# Nanobody recognition of a DUF2293 domain-containing protein

The target was a DUF2293 domain-containing protein from Hyphomicrobiales.

Target sequence: MATERQKTIAKNLTLLIPRVPFLDAEAIRAAAGSRHMRDLSPASAVWLATLAHVRHQHTDYDELRDEGYEKDQARFFVVDAVNAVLDQWGATRHLVSEPDSDEEWDDEDEPEDGETSALPLKHRPRPDAD

Starting nanobody, numbered sequentially rather than by an antibody scheme: QVQLQESGGGLVQAGGSLRLSCAASGRTDDLSAIGWFRQAPGKEREFVTAISTYSGSTNYADSVKGRFTISRDNAKNTAYLQMNSLKPEDTAVYYCAGIELFRRSTKTLKVYWGQGTQVTVSS

Every structure and every effect on binding described here came from computation, not experiment.

## Trial 1: I99F

With I99F included, the nanobody was predicted to outbind the starting design. The starting sequence could not be placed reliably on the target, whereas the mutant adopted a defined pose in which F99, in CDR3, rested against target F77. Both isoleucine and phenylalanine are hydrophobic, but the broad, flat ring may have made a better partner for the target's aromatic side chain. The I99F variant became the incumbent, the design on which further mutations were made.

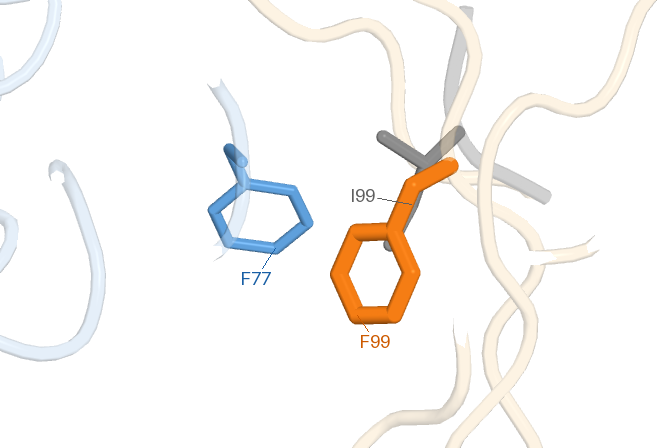
I99F beside target F77, with the old side chain in gray, the new one in orange and the target residue in blue. Here and below, any dashes link polar atoms that lie close in one sampled model; the text counts only contacts that most of the models share.

## Trial 2: N59D

For N59D, predicted binding was far lower than for the incumbent. N59, in CDR2, had formed hydrogen bonds with both the backbone and the side chain of target D72 and had lain against target F76; the mutant had no dependable pose. Aspartate has nearly the shape of asparagine, but it lacks the amide hydrogen-bond donor and carries a negative charge, which probably suited the acidic D72 poorly. N59 was retained.

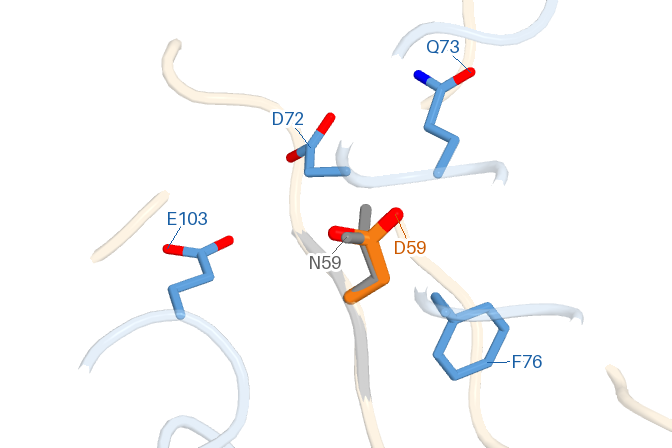
N59D superimposed on the incumbent's pose, with target D72, Q73, F76 and E103.

## Trial 3: A33I

Once A33I was introduced, binding was expected to stay about level with that of the incumbent. This CDR1 position touched target F77 as either alanine or isoleucine. The pose shifted, however, and binder N59 lost its hydrogen bond to the side chain of target D72. The larger residue seemed to be accommodated without net benefit, and the mutation was not kept.

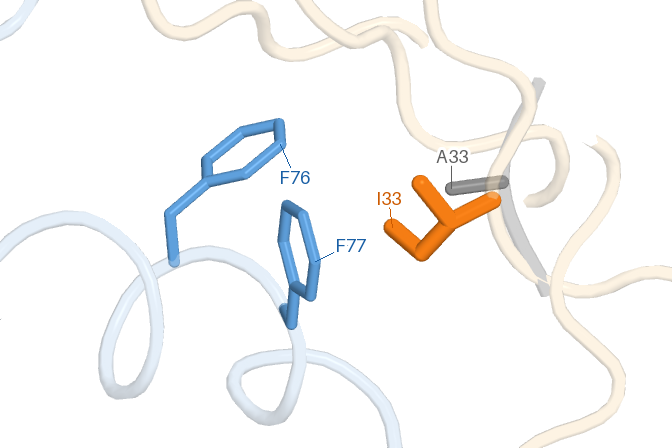
A33I near target F76 and F77, with the earlier binder superimposed on the new pose.

## Trial 4: G56H

The binder bearing G56H performed much like the incumbent in the predictions. Neither glycine nor histidine at this CDR2 position made a persistent contact with the target, so the added ring apparently had nothing to engage. G56 stayed.

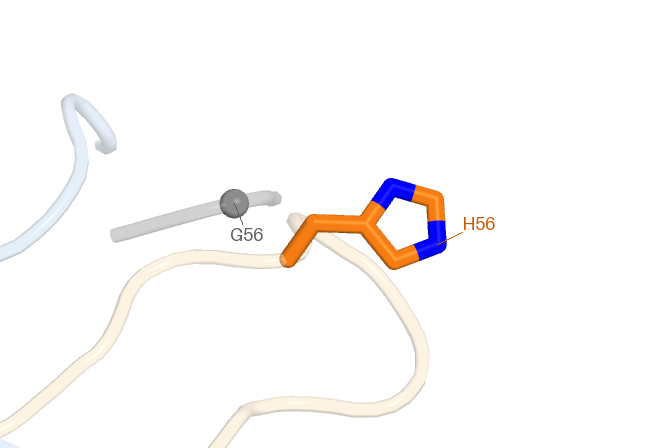
G56H, with no target residue near enough to be drawn.

## Trial 5: A33L

As a result of A33L, predicted affinity fell steeply. Binder A33 had sat against target F77, and with leucine in its place no reliable pose emerged. Size alone could not account for this, since the equally large isoleucine had been tolerated. Leucine branches one carbon farther from the backbone and may have put its bulk where there was less room. The incumbent was unchanged.

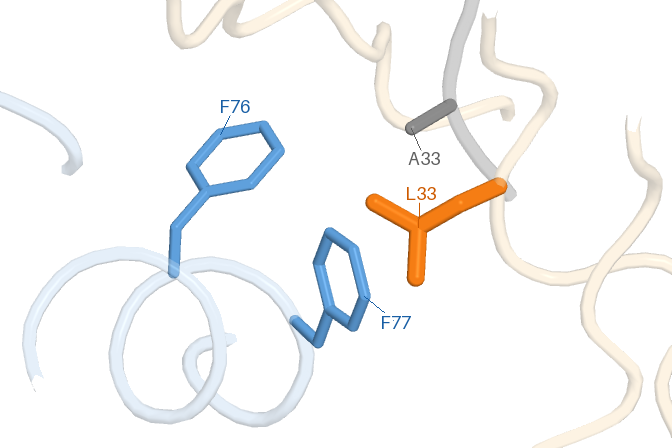
A33L beside target F76 and F77.

## Trial 6: S55I/N59K

With S55I/N59K present, the binder was predicted to fall far short of the incumbent. In CDR2, S55 had only grazed target D80 and S97, while N59 had hydrogen-bonded to target D72 and touched F76. The double mutant could not be placed with confidence. Lysine might seem a natural partner for D72, but its long, flexible chain may have failed to reproduce the geometry of the compact amide. Its effect could not be separated from that of S55I, and both mutations were dropped.

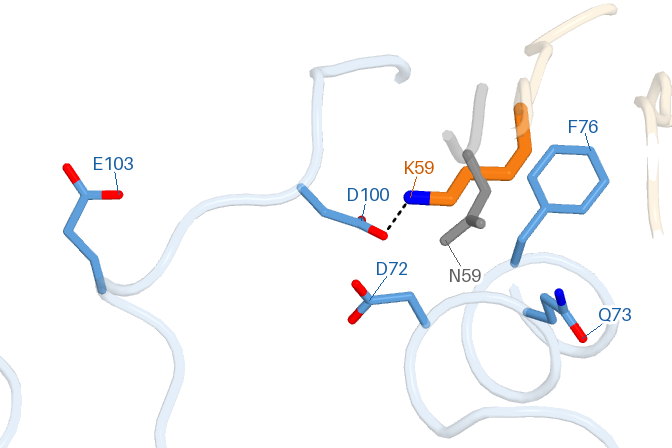
N59K, one of the two mutations, with target D72, Q73, F76, D100 and E103.

## Trial 7: T58A/F99G

For T58A/F99G, computed binding was much weaker, and no settled pose remained. Binder T58, in CDR2, had merely brushed target F76, whereas binder F99 had packed against target F77. In view of the first trial, removal of the aromatic ring was the likelier cause, although neither mutation was tested alone. The incumbent kept T58 and F99.

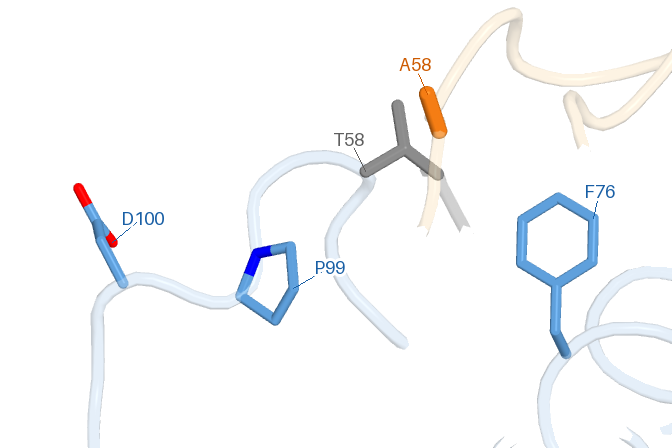
T58A, one of the two mutations, with target F76, P99 and D100.

## Trial 8: F102G/L109I

Once F102G/L109I was introduced, binding was expected to increase relative to the incumbent. Both positions lay in CDR3. F102 had made only glancing contact with target D60, and G102 formed a hydrogen bond to that residue through its backbone. L109 had touched target L64, and I109 reached both L64 and E63.

Glycine may have let the loop turn its backbone toward the aspartate, while isoleucine may have fitted the target's helical surface more closely. The gain could not be assigned to either alone. Both were carried forward with I99F in the new incumbent.

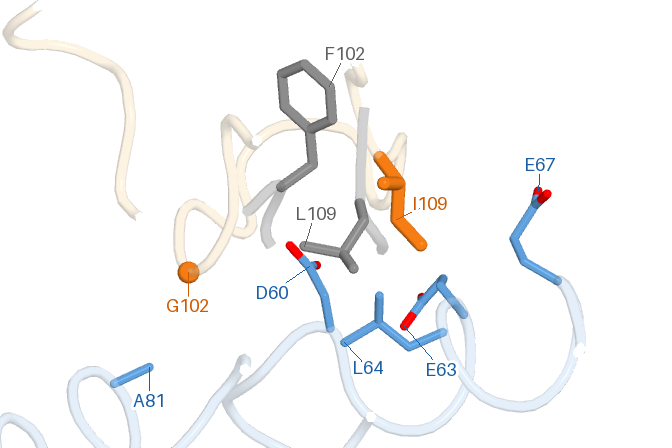
F102G/L109I near target D60, E63, L64 and E67, with the earlier binder superimposed on the new pose.

## Trial 9: A33L

The binder bearing A33L, now built on the new incumbent, underperformed it by a wide margin in the predictions. This time a pose was found, though a shifted one, with L33 against target F76 as well as F77. Binder S55 and S57 gained hydrogen bonds to target D80 and S97, respectively, and binder F99 reached target Y69. Meanwhile, binder A50 lost contact with target F77, and binder N59 lost its hydrogen bond to the side chain of target D72.

These exchanges did not readily explain so large a decline, though leucine may have disturbed the close fit around F77. Additional contacts were evidently no guarantee of better predicted binding, and A33 was retained.

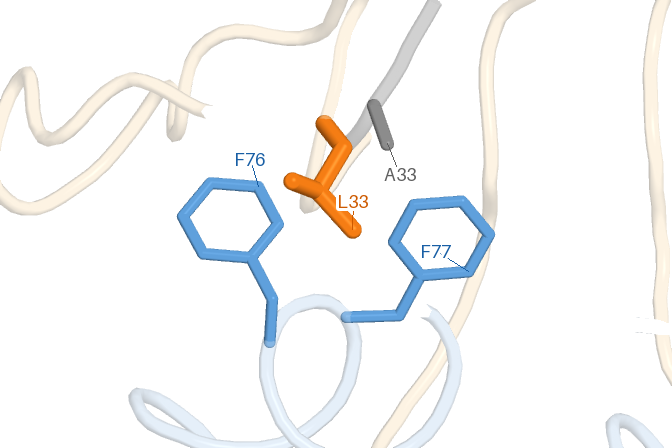
A33L in the updated binder, with target F76 and F77.

## Trial 10: A50L

As a result of A50L, modelled affinity decreased sharply. A50, in CDR2, had nestled against target F76 and F77, and the leucine variant lacked a reliable pose. A hydrophobic residue suited these rings chemically, but the alanine methyl group probably filled most of the available space already. The mutation was discarded.

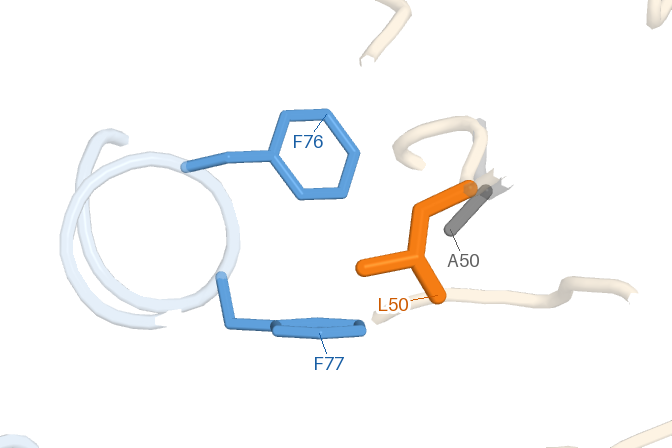
A50L superimposed on the incumbent's pose, with target F76 and F77.

## Trial 11: K107Q

With K107Q included, the binder was predicted to track the incumbent closely. K107, in CDR3, had lain against target E63 and formed a salt bridge with it, whereas glutamine made no lasting contact. The ion pair apparently contributed little overall, as often happens when water competes for the charged groups. The incumbent kept K107.

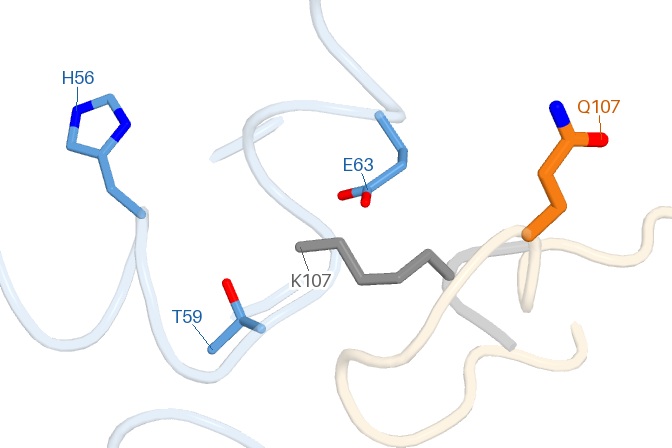
K107Q with target H56, T59 and E63.

## Trial 12: S52D/I109Q

For S52D/I109Q, predicted binding was far lower, and the binder's placement became uncertain. S52, in CDR2, had hydrogen-bonded to target D80, and I109, in CDR3, had packed against target E63 and L64. Aspartate would have brought a negative charge near D80, while glutamine would have set a polar amide beside the nonpolar L64. Either or both could have caused the loss, and neither was kept.

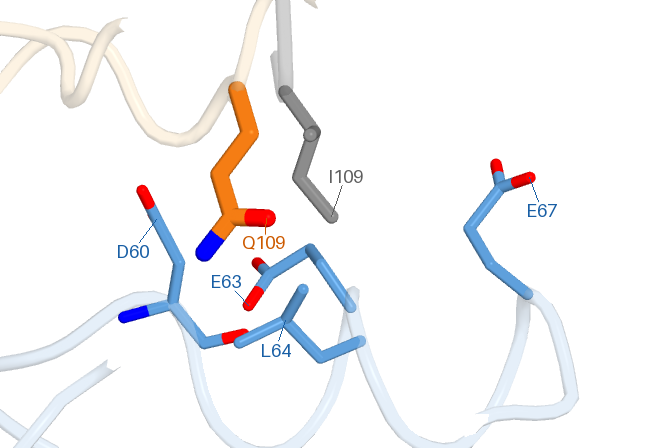
I109Q from the double mutant, superimposed on the incumbent's pose, with target D60, E63, L64 and E67.

## Trial 13: K107N

Once K107N was made, binding was expected to remain roughly level. The shorter, neutral asparagine only skimmed target E63 and could not preserve the salt bridge. Together with K107Q, this suggested that the binder did not depend on a positive charge here. The incumbent again stood.

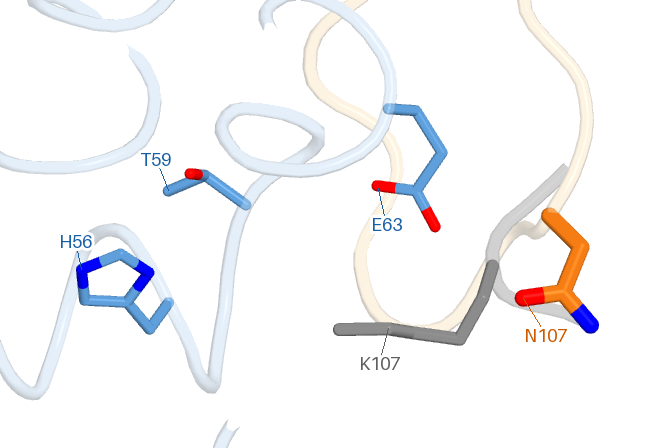
K107N with target H56, T59 and E63.

## Trial 14: S52N

The binder bearing S52N was predicted to outperform the incumbent by a large margin. Serine had hydrogen-bonded to target D80; asparagine instead bonded to the backbone of target F76 and packed against that residue. The pose shifted, and binder S55 engaged D80 with hydrogen bonds from both its backbone and its side chain. Binder F99 gained contact with target Y69, while binder N59 gave up its hydrogen bond to the side chain of target D72.

The longer, neutral amide seemed to support a better arrangement of CDR2, reaching the target's main chain while a nearby serine took over the carboxylate. S52N was carried forward in the new incumbent.

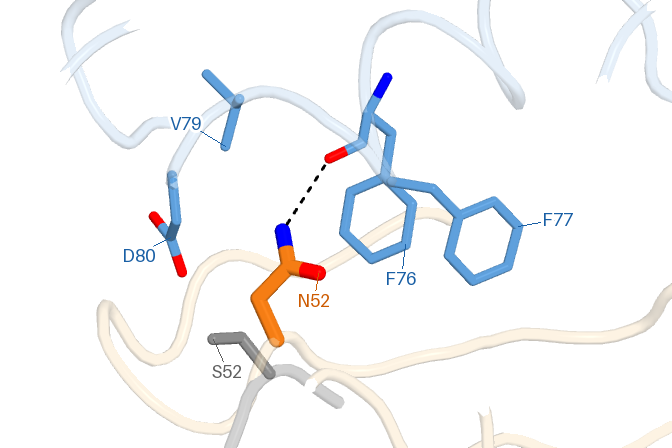
S52N with target F76, F77, V79 and D80.

## Trial 15: A50L

When A50L was repeated in this background, predicted affinity again dropped steeply. Binder A50 had still been in contact with target F76 and F77, and leucine once more left no trustworthy pose. The rearrangement around CDR2 had apparently opened no extra room, and alanine was retained.

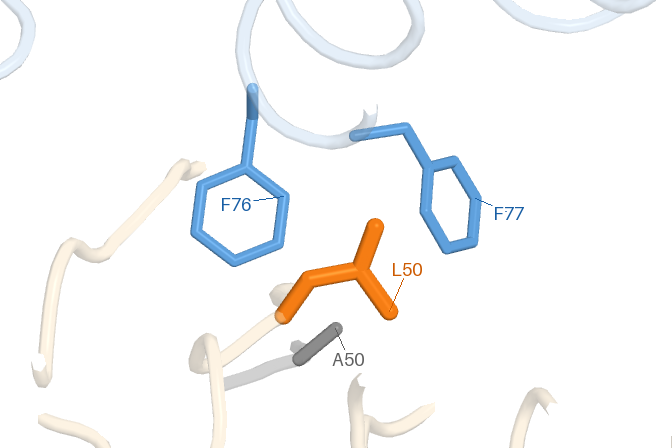
A50L in the binder carrying N52, beside target F76 and F77.

## Trial 16: N52W

With N52W in place, the binder was predicted to trail far behind the incumbent. The mutation removed the amide that had bonded to the backbone of target F76, and no well-defined complex resulted. Although tryptophan offered a ring to an aromatic neighborhood, it was probably too bulky and differently shaped to preserve that close polar contact. N52 stayed.

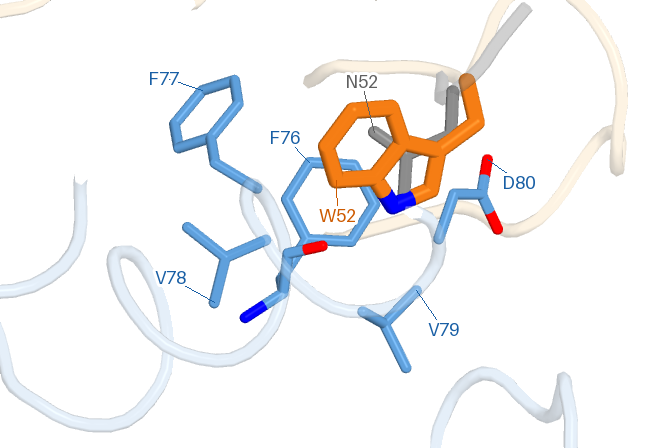
N52W superimposed on the incumbent's pose, with target F76, F77, V78, V79 and D80.

## Trial 17: Y54S

For Y54S, computed binding was lower. Y54, in CDR2, had rested against target D80, which serine scarcely reached. In the shifted pose, binder N52 left the backbone of target F76 to bond with D80, and binder S55 lost its hydrogen bonds to D80. New hydrogen bonds from binder N59 to target D72 and from the backbone of binder K107 to target D60 did not appear to compensate. The tyrosine may have helped hold the loop in its favored position, and it was kept.

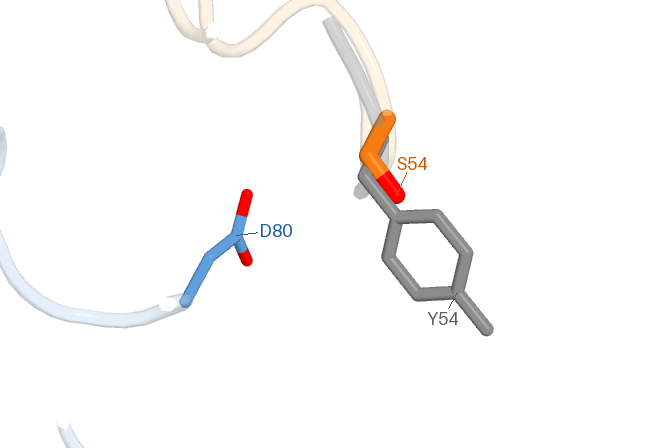
Y54S near target D80, with the earlier binder superimposed on the new pose.

## Trial 18: Y54I

Once Y54I was introduced, binding was expected to decrease relative to the incumbent. Isoleucine also made only marginal contact with target D80, and the pose moved again. Binder N52 switched from the backbone of target F76 to D80, and binder S55 lost its bonds to D80, while binder N59 gained a hydrogen bond to target D72 and contact with Q73. A small polar residue and a branched hydrophobic one thus had similar effects, suggesting that the reach or shape of tyrosine mattered. Y54 was retained.

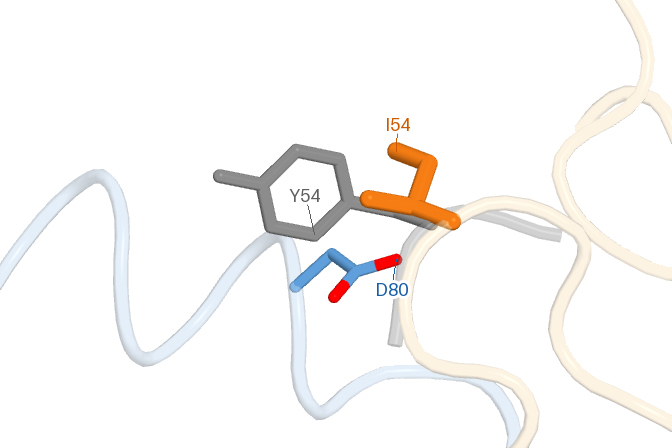
Y54I near target D80, with the earlier binder superimposed on the new pose.

## The final design and what the target favored

The best design carried S52N/I99F/F102G/L109I. It had a confidently modelled interface and was predicted to bind far better than the starting nanobody.

Final sequence: QVQLQESGGGLVQAGGSLRLSCAASGRTDDLSAIGWFRQAPGKEREFVTAINTYSGSTNYADSVKGRFTISRDNAKNTAYLQMNSLKPEDTAVYYCAGFELGRRSTKTIKVYWGQGTQVTVSS

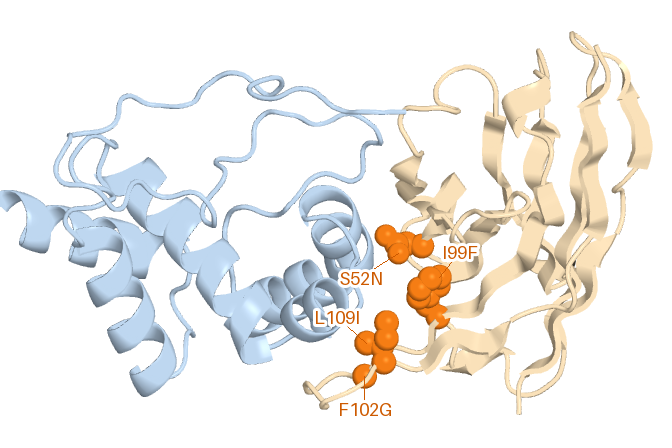
The final complex, with the target in pale blue, the binder in pale orange and the side chains that differ from the start as orange spheres.

The predictions favored a close hydrophobic fit around target F76 and F77, with small residues at binder positions 33 and 50 and an aromatic ring at 99 that touched target F77 and Y69. Binder L101 and the framework residues F37 and F47 extended this surface, though they were never varied.

In CDR2, the predictions favored neutral hydrogen-bonding groups: N52 for the backbone of target F76 and S55 for target D80, with Y54 packed alongside and N59 retained against F76. In CDR3, they favored G102 and I109 as a pair, the first offering its backbone to target D60 and the second lying across target D60, E63, L64 and E67. Binder positions 56 and 107 tolerated the replacements tried.

The predictions argued against leucine at binder position 33 or 50, tryptophan at 52, serine or isoleucine at 54, and aspartate at 59. The pairs S55I/N59K, T58A/F99G and S52D/I109Q were also disfavored, without the blame falling on a single mutation. Although the site was rich in acidic residues, predicted binding appeared to depend more on snug packing and well-placed neutral hydrogen bonds than on positive charge in the binder.